Biochemist: The target is TsaE from Bacillota, a protein that helps make the tRNA modification threonylcarbamoyladenosine.

Its sequence is: MNKLVIKNEQETKEFGLKLADRLRPGSLVALIGDLGTGKTALTKYIAQGLGIQEAITSPTFTIVQEYHQGRLPLYHFDVYRVSDPDELFEIGYEEYFFGQGVSVVEWADLILELLPEEAIVIRIAYGSQEGERIYDIEGLEAAE

The starting nanobody is: EVQLVESGGGLVQAGGSLRLSCVASGIDFDLYYMAWYRQPPGNERDWVATITDENIYYADSVKGRFTVSRDNAKNTLYLQMNSLEPEDTATYYCWDIYRDIWGQGTLVTVSS

Predicted starting complex, target first:
Amino acid sequence: MNKLVIKNEQETKEFGLKLADRLRPGSLVALIGDLGTGKTALTKYIAQGLGIQEAITSPTFTIVQEYHQGRLPLYHFDVYRVSDPDELFEIGYEEYFFGQGVSVVEWADLILELLPEEAIVIRIAYGSQEGERIYDIEGLEAAE
Amino acid sequence: EVQLVESGGGLVQAGGSLRLSCVASGIDFDLYYMAWYRQPPGNERDWVATITDENIYYADSVKGRFTVSRDNAKNTLYLQMNSLEPEDTATYYCWDIYRDIWGQGTLVTVSS
């Protein structure tokens, strides 16, 4: 596990852009953190790094939103309101998580048992200073 | 304050080549995260290519025909387009991903 201090939104942007450059078909990024910790902001920068220019909003009610404008499809999930795993089966979550695009899953701690083994898990907490966040990252190998 | 200006578009016959330029003006700045998009007439913008500090990616439809390069000393991003096809007809835009700034576009028309 690696902890990374993110000091401000500029560093969030830089992290998201660099992370996107490491994503491959089938990659999944699981975002875990309380409301307001910046899961959707990080998702925006990952999407920008993939070349997606559309505004990114969390699909809290629709569960998933697809974006196809960049170098890989982006499947943005928000599972906060999912109380029954059958809701995910009905939308065909397996075709996203195990498919050829990139999935970014907000509130992923609610469905940890459904995630691929190779998922990149980022736990986001508030840091000690204003604007600061701590990223606790699993599943991100030192890749070339 | 940073502005992107594309140039080099025009009319070309199928099989021909064009080189597009995207010049960044304003602040002296390296072009780390940049992209080319194109918008065919009456359609949405389509991703063409992305260049990062470590990698260059191309859409399948342009691989092997288009090459992205940059000259940071001139604050210029280039798109070399070879073996052009009528389907490449579009307005081409450069995008500074990091700053979320677009150029105004340059029109490329490929005649059959």

Where is the site?

Structural biologist: It covers helical target residues from Q10 to D21, along with Q48 and G49, and loops around R24, G51 to E54 and Q69 to R71. Numbering runs sequentially along each chain, without an antibody scheme. All structures and outcomes here are computed predictions, and none comes from an experiment.

Biochemist: Binder I97, in CDR3, rests against target Q48. What does I97F do?

Structural biologist: It scores far below the starting design, which remains our reference, the best design so far. The model cannot place this variant reliably. A rigid aromatic ring may be too bulky here.

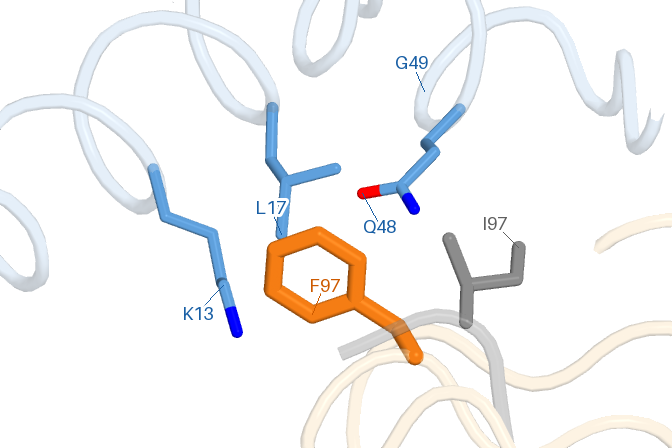
I97F laid onto the reference pose near target K13, L17, Q48 and G49, with the old side chain gray, the new one orange and target residues blue. In every panel, a dashed line is a polar contact in that particular model; the description keeps to bonds found in a majority of the models.

Biochemist: In CDR2, N55 touches target D21 and hydrogen-bonds to it. How about N55E?

Structural biologist: Predicted affinity decreases sharply, and no dependable pose emerges. The likely trouble is that an amide able to donate a hydrogen bond becomes a carboxylate that repels D21.

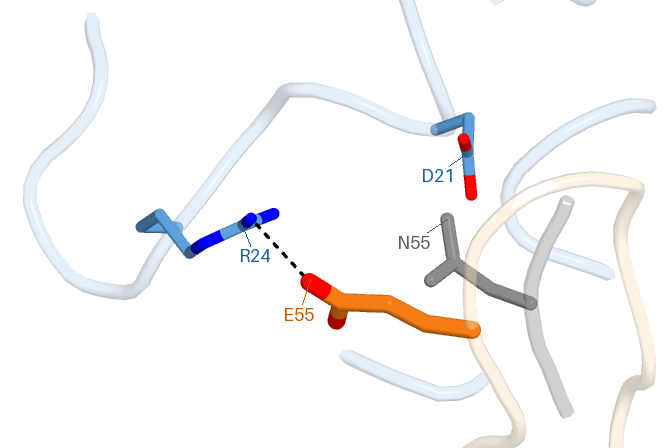
N55E with target D21 and R24.

Biochemist: Back at binder I97, against target Q48, what happens with I97Y?

Structural biologist: That variant is much less likely to bind, by the model, and its placement is uncertain. Adding a hydroxyl to the ring apparently does nothing to solve the problem of size.

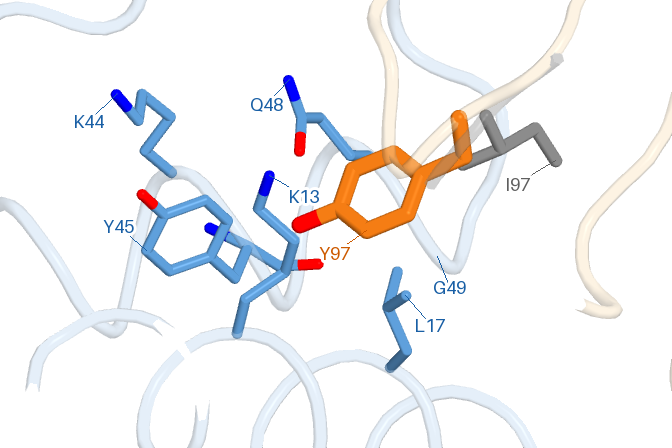
I97Y laid onto the reference pose, with target residues including L17, Q48 and G49.

Biochemist: Y98 in CDR3 hydrogen-bonds to target Q10 and E14, lies against E14 and L17, and bonds through its backbone to K13. What about Y98R?

Structural biologist: Predicted affinity increases, making this the new reference. R98 keeps the backbone bond to K13 and the contact with L17, while a salt bridge to E14 replaces the tyrosine's side-chain hydrogen bonds. Arginine probably suits this helix because its long stem can lie along the leucine while its charged tip reaches the glutamate.

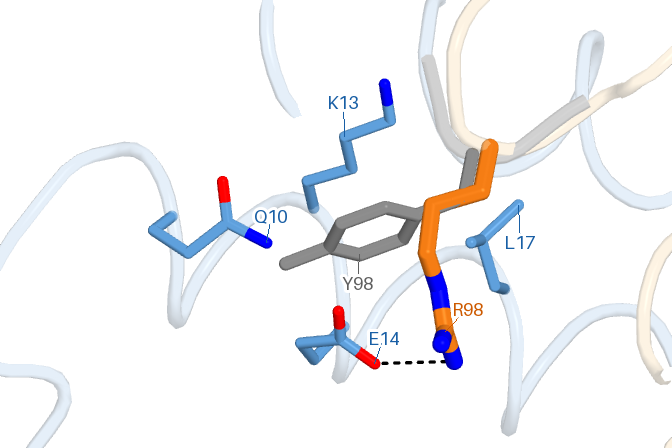
Y98R with target Q10, K13, E14 and L17.

Biochemist: W95 in CDR3 now sits against target G51 and Q53. How does W95Y fare?

Structural biologist: It scores far below the reference, with no trustworthy arrangement of the complex. Tyrosine is still aromatic, but its smaller ring may cover too little of this surface.

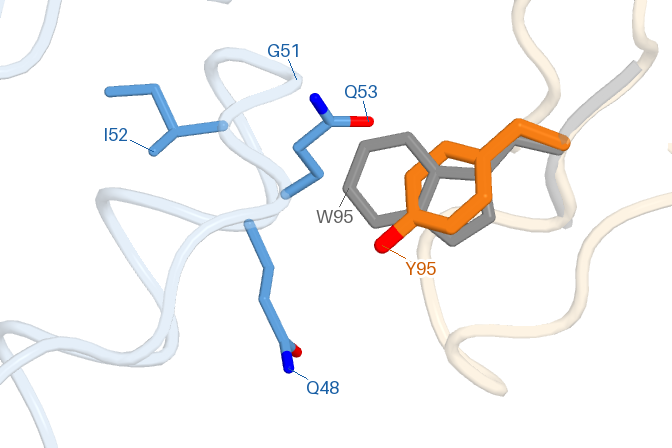
W95Y laid onto the reference pose beside target Q48, G51, I52 and Q53.

Biochemist: Y57 in CDR2 hydrogen-bonds to the side chain and backbone of target D21 and leans on R71. And Y57K?

Structural biologist: The substitution is predicted to be harmful, and the pose is too uncertain to read contacts from. Lysine removes the flat ring and could bring positive charge near R71, either of which might account for the loss.

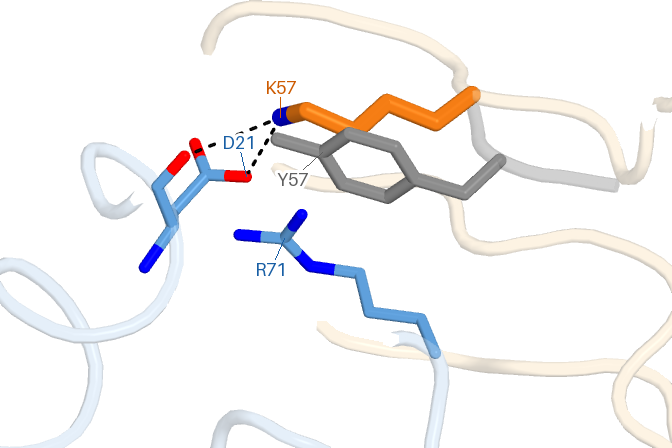
Y57K with target D21 and R71.

Biochemist: What if that same tyrosine, between target D21 and R71, undergoes Y57W?

Structural biologist: Predicted affinity is much higher, so the reference now carries Y98R+Y57W. W57 hydrogen-bonds to D21, though no longer to its backbone, and lies against target R24 as well as R71. The indole plausibly offers both an NH donor for the acid and a broad face for the arginines. Elsewhere, binder I97 gains a backbone hydrogen bond to target Q48, and binder R98 settles against target E14.

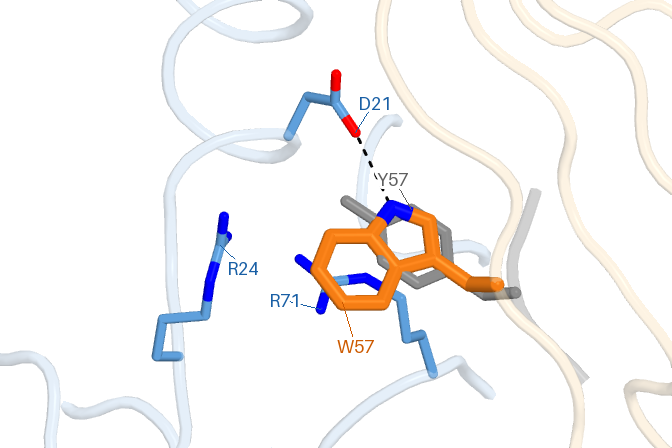
Y57W with target D21, R24 and R71.

Biochemist: T52 in CDR2 also touches target D21 and hydrogen-bonds to it. What does T52V give?

Structural biologist: A large decrease in predicted affinity, and no reliable docking. Valine is about the same size as threonine but has a methyl in place of the hydroxyl, which suggests that the hydrogen bond matters.

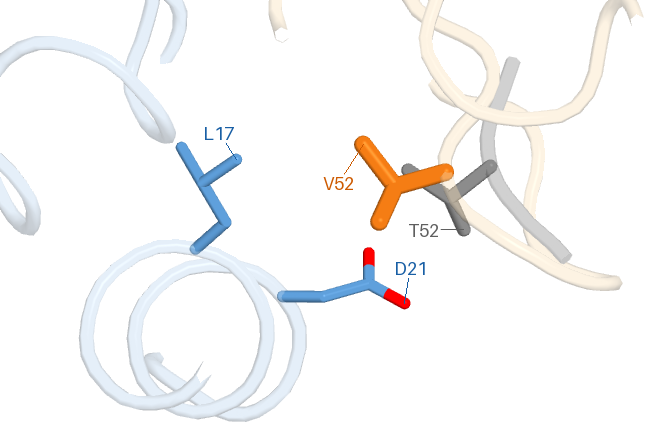
T52V laid onto the reference pose near target L17 and D21.

Biochemist: I56 in CDR2 makes no consistent contact with the target. What about I56L?

Structural biologist: It is predicted to be harmless, scoring about level with the reference, and is not carried forward. Leucine has no regular partner on the target either, which probably explains why little changes.

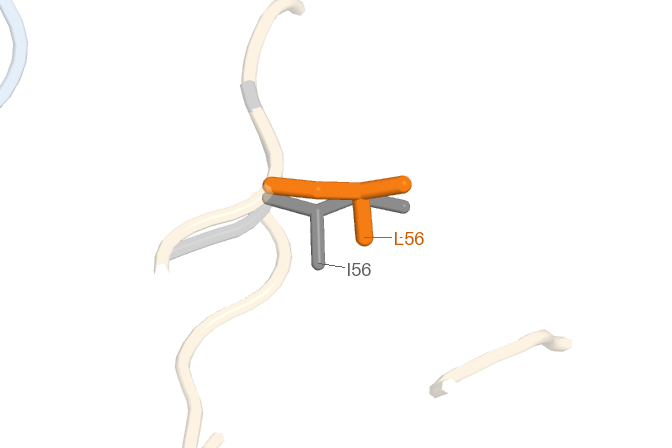
I56L, with no target residue close enough to draw.

Biochemist: D100 in CDR3 only grazes target Q48. How does D100Q come out?

Structural biologist: Far below the reference, and the model finds no convincing pose. Such a faint contact does not explain so large an effect. The aspartate might contribute through its charge or by shaping the loop.

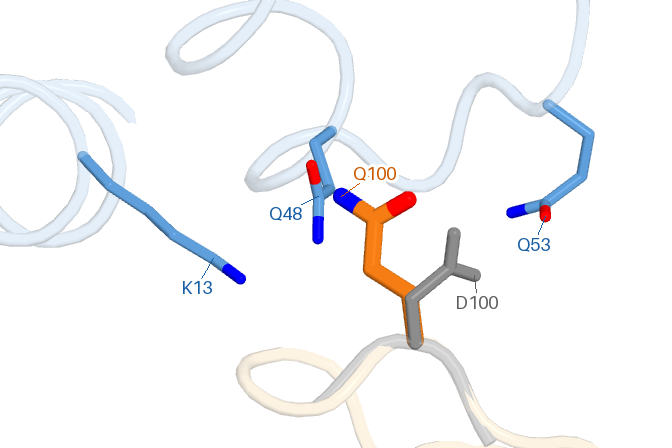
D100Q laid onto the reference pose near target K13, Q48 and Q53.

Biochemist: Returning to binder T52 and its hydrogen bond with target D21, what does T52R do?

Structural biologist: By the model, binding becomes much less likely, and the placement is unresolved. Arginine could in principle pair with aspartate, but it is probably too long for a spot where threonine already reaches its partner.

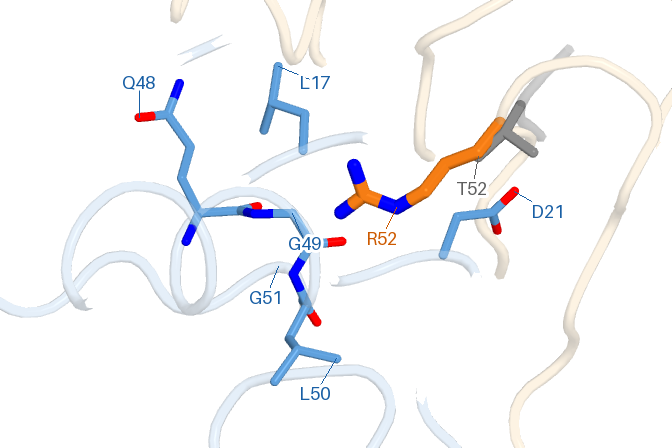
T52R laid onto the reference pose, with target residues including L17, D21 and G49.

Biochemist: Binder I97 now has a backbone hydrogen bond to target Q48 as well as touching it. How does I97Y fare in this background?

Structural biologist: Predicted affinity is lower than for the reference. This time there is a readable pose: Y97 keeps the backbone bond but rests on target G49 instead of Q48. The ring can be accommodated, though its bulk still seems to carry a cost.

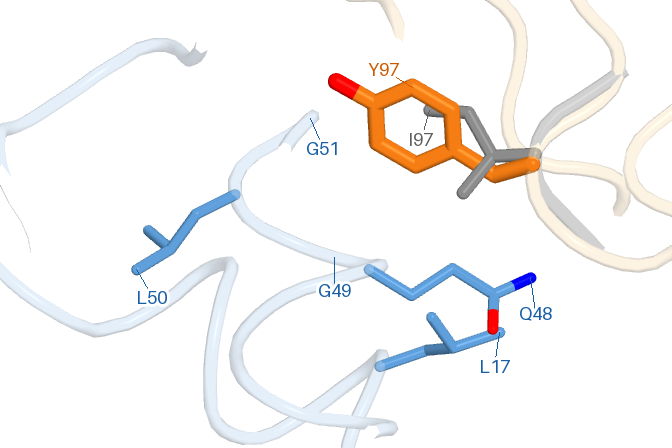
I97Y with target L17 and Q48 through G51.

Biochemist: And D100G, at the binder aspartate that brushes target Q48?

Structural biologist: That is predicted to be very harmful. The nanobody adopts a different pose, in which G100 just skims the target's F98, outside the original site. Lost charge or added loop flexibility could be responsible, but the contacts do not settle it.

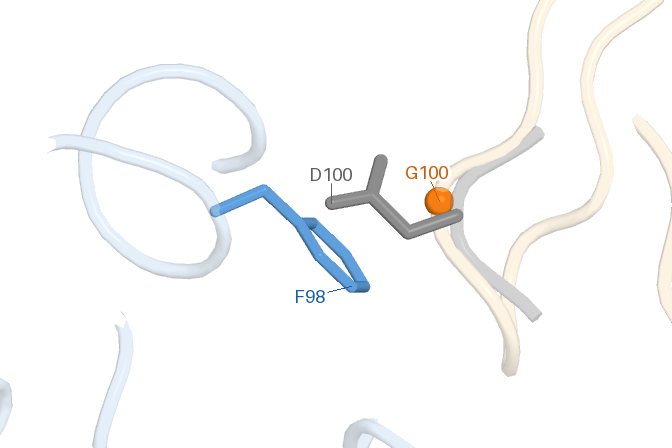
D100G near target F98, with the old binder laid onto the new pose.

Biochemist: Binder N55 still hydrogen-bonds to target D21 and lies against it. What about N55L?

Structural biologist: The variant scores far below the reference and cannot be positioned with confidence. Leucine is roughly asparagine's size but cannot hydrogen-bond through its side chain, so it would presumably leave the carboxylate facing a greasy surface.

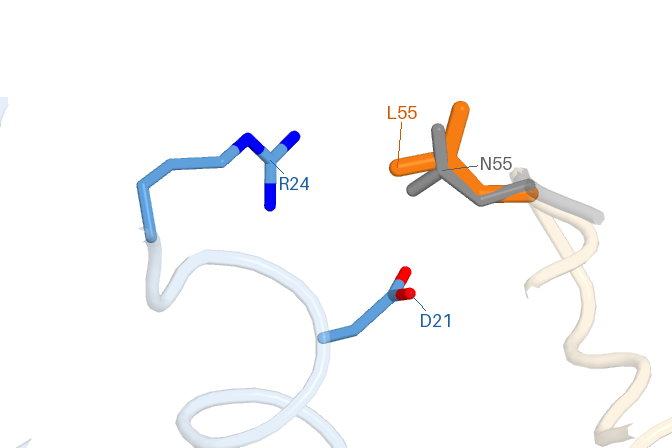
N55L with target D21 and R24.

Biochemist: At that same contact with target D21, what does N55R do?

Structural biologist: Predicted affinity decreases. R55 forms a salt bridge with D21 and a hydrogen bond to its backbone, but also comes close to target R24. Repulsion between the arginines may outweigh the new attraction, so a charge has to suit its partner's neighbors too.

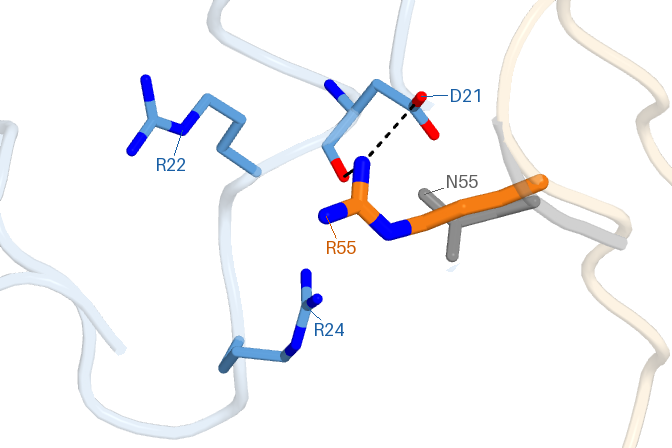
N55R with target D21, R22 and R24.

Biochemist: What happens with I97G, where the binder's isoleucine touches target Q48 and bonds to it through the backbone?

Structural biologist: It scores above the reference and takes its place. G97 loses those Q48 contacts and only brushes target K13 and L17, but the surroundings adjust. Binder Y33 now touches target G49 and hydrogen-bonds to its backbone, binder W47 meets target G51, and binder D53 is no longer near the like charge of target D21. In exchange, binder Y37 loses its hydrogen bond to the G51 backbone, and binder W95 leaves G51. Removing the side chain may let the whole face seat better.

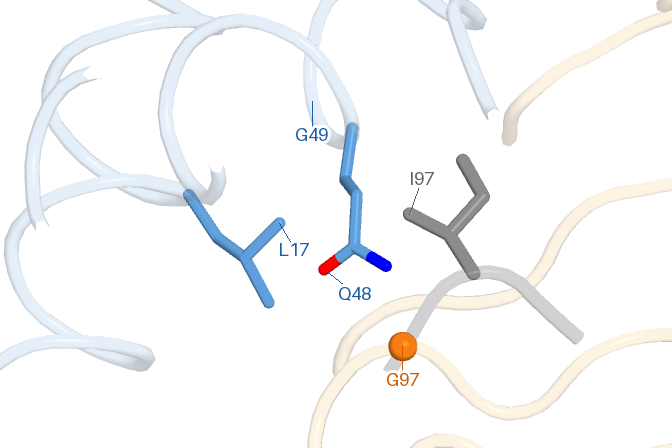
I97G with target L17, Q48 and G49.

Biochemist: With that glycine in place, binder D100 lightly touches target K13 and Q48. How does D100Q do here?

Structural biologist: Once more, predicted affinity is much lower, with no dependable pose. Losing a negative charge near K13 might matter, although these marginal contacts leave the cause open.

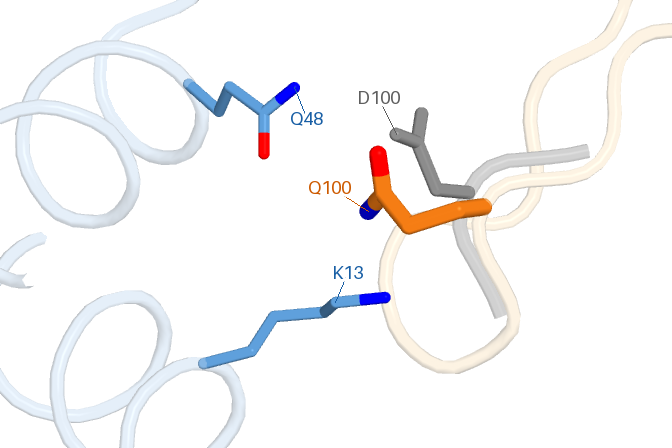
D100Q laid onto the reference pose near target K13 and Q48.

Biochemist: Binder W95 now rests on target Q48. What about W95F?

Structural biologist: The model makes it far less likely to bind. F95 lies against target Q53 instead, while binder Y37 loses contact with target G51 and binder W57 with target R24. As with tyrosine, a smaller ring seems unable to replace the indole, which may help set the angle of the whole interface.

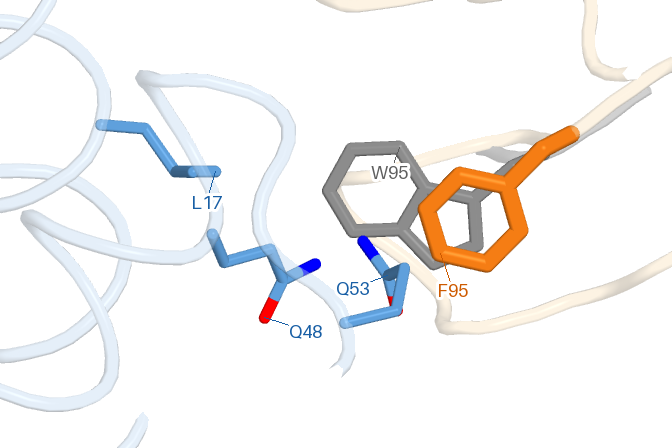
W95F with target L17, Q48 and Q53.

Biochemist: Which design comes out best overall?

Structural biologist: Y57W+I97G+Y98R, which scores far above the start and has a confidently predicted interface.

Its sequence is: EVQLVESGGGLVQAGGSLRLSCVASGIDFDLYYMAWYRQPPGNERDWVATITDENIWYADSVKGRFTVSRDNAKNTLYLQMNSLEPEDTATYYCWDGRRDIWGQGTLVTVSS

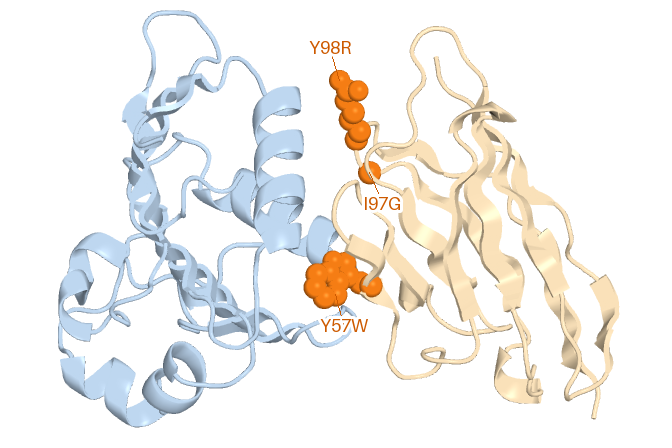
The whole final complex, with the target pale blue, the binder pale orange and the Y57W+I97G+Y98R positions as orange spheres.

Biochemist: So what does this target want from a binder?

Structural biologist: The predictions favor neutral hydrogen-bond donors around target D21: compact T52 and N55, and W57, whose ring also meets target R24 and R71. In CDR3 they favor R98 opposite target E14, tryptophan at 95 against target Q48, glycine at 97, and aspartate at 100, whose role is unexplained. Binder Y33, Y37, W47 and W102 supply further aromatic contacts across target L17, G49, G51, Q53, G70 and R71, although no variant tests them.

They disfavor aromatic bulk at binder position 97, smaller rings at 95, lysine at 57 and the loss of D100. They also argue against hydrophobic or charged replacements at 52 and 55, even an arginine that looks like a natural partner for target D21.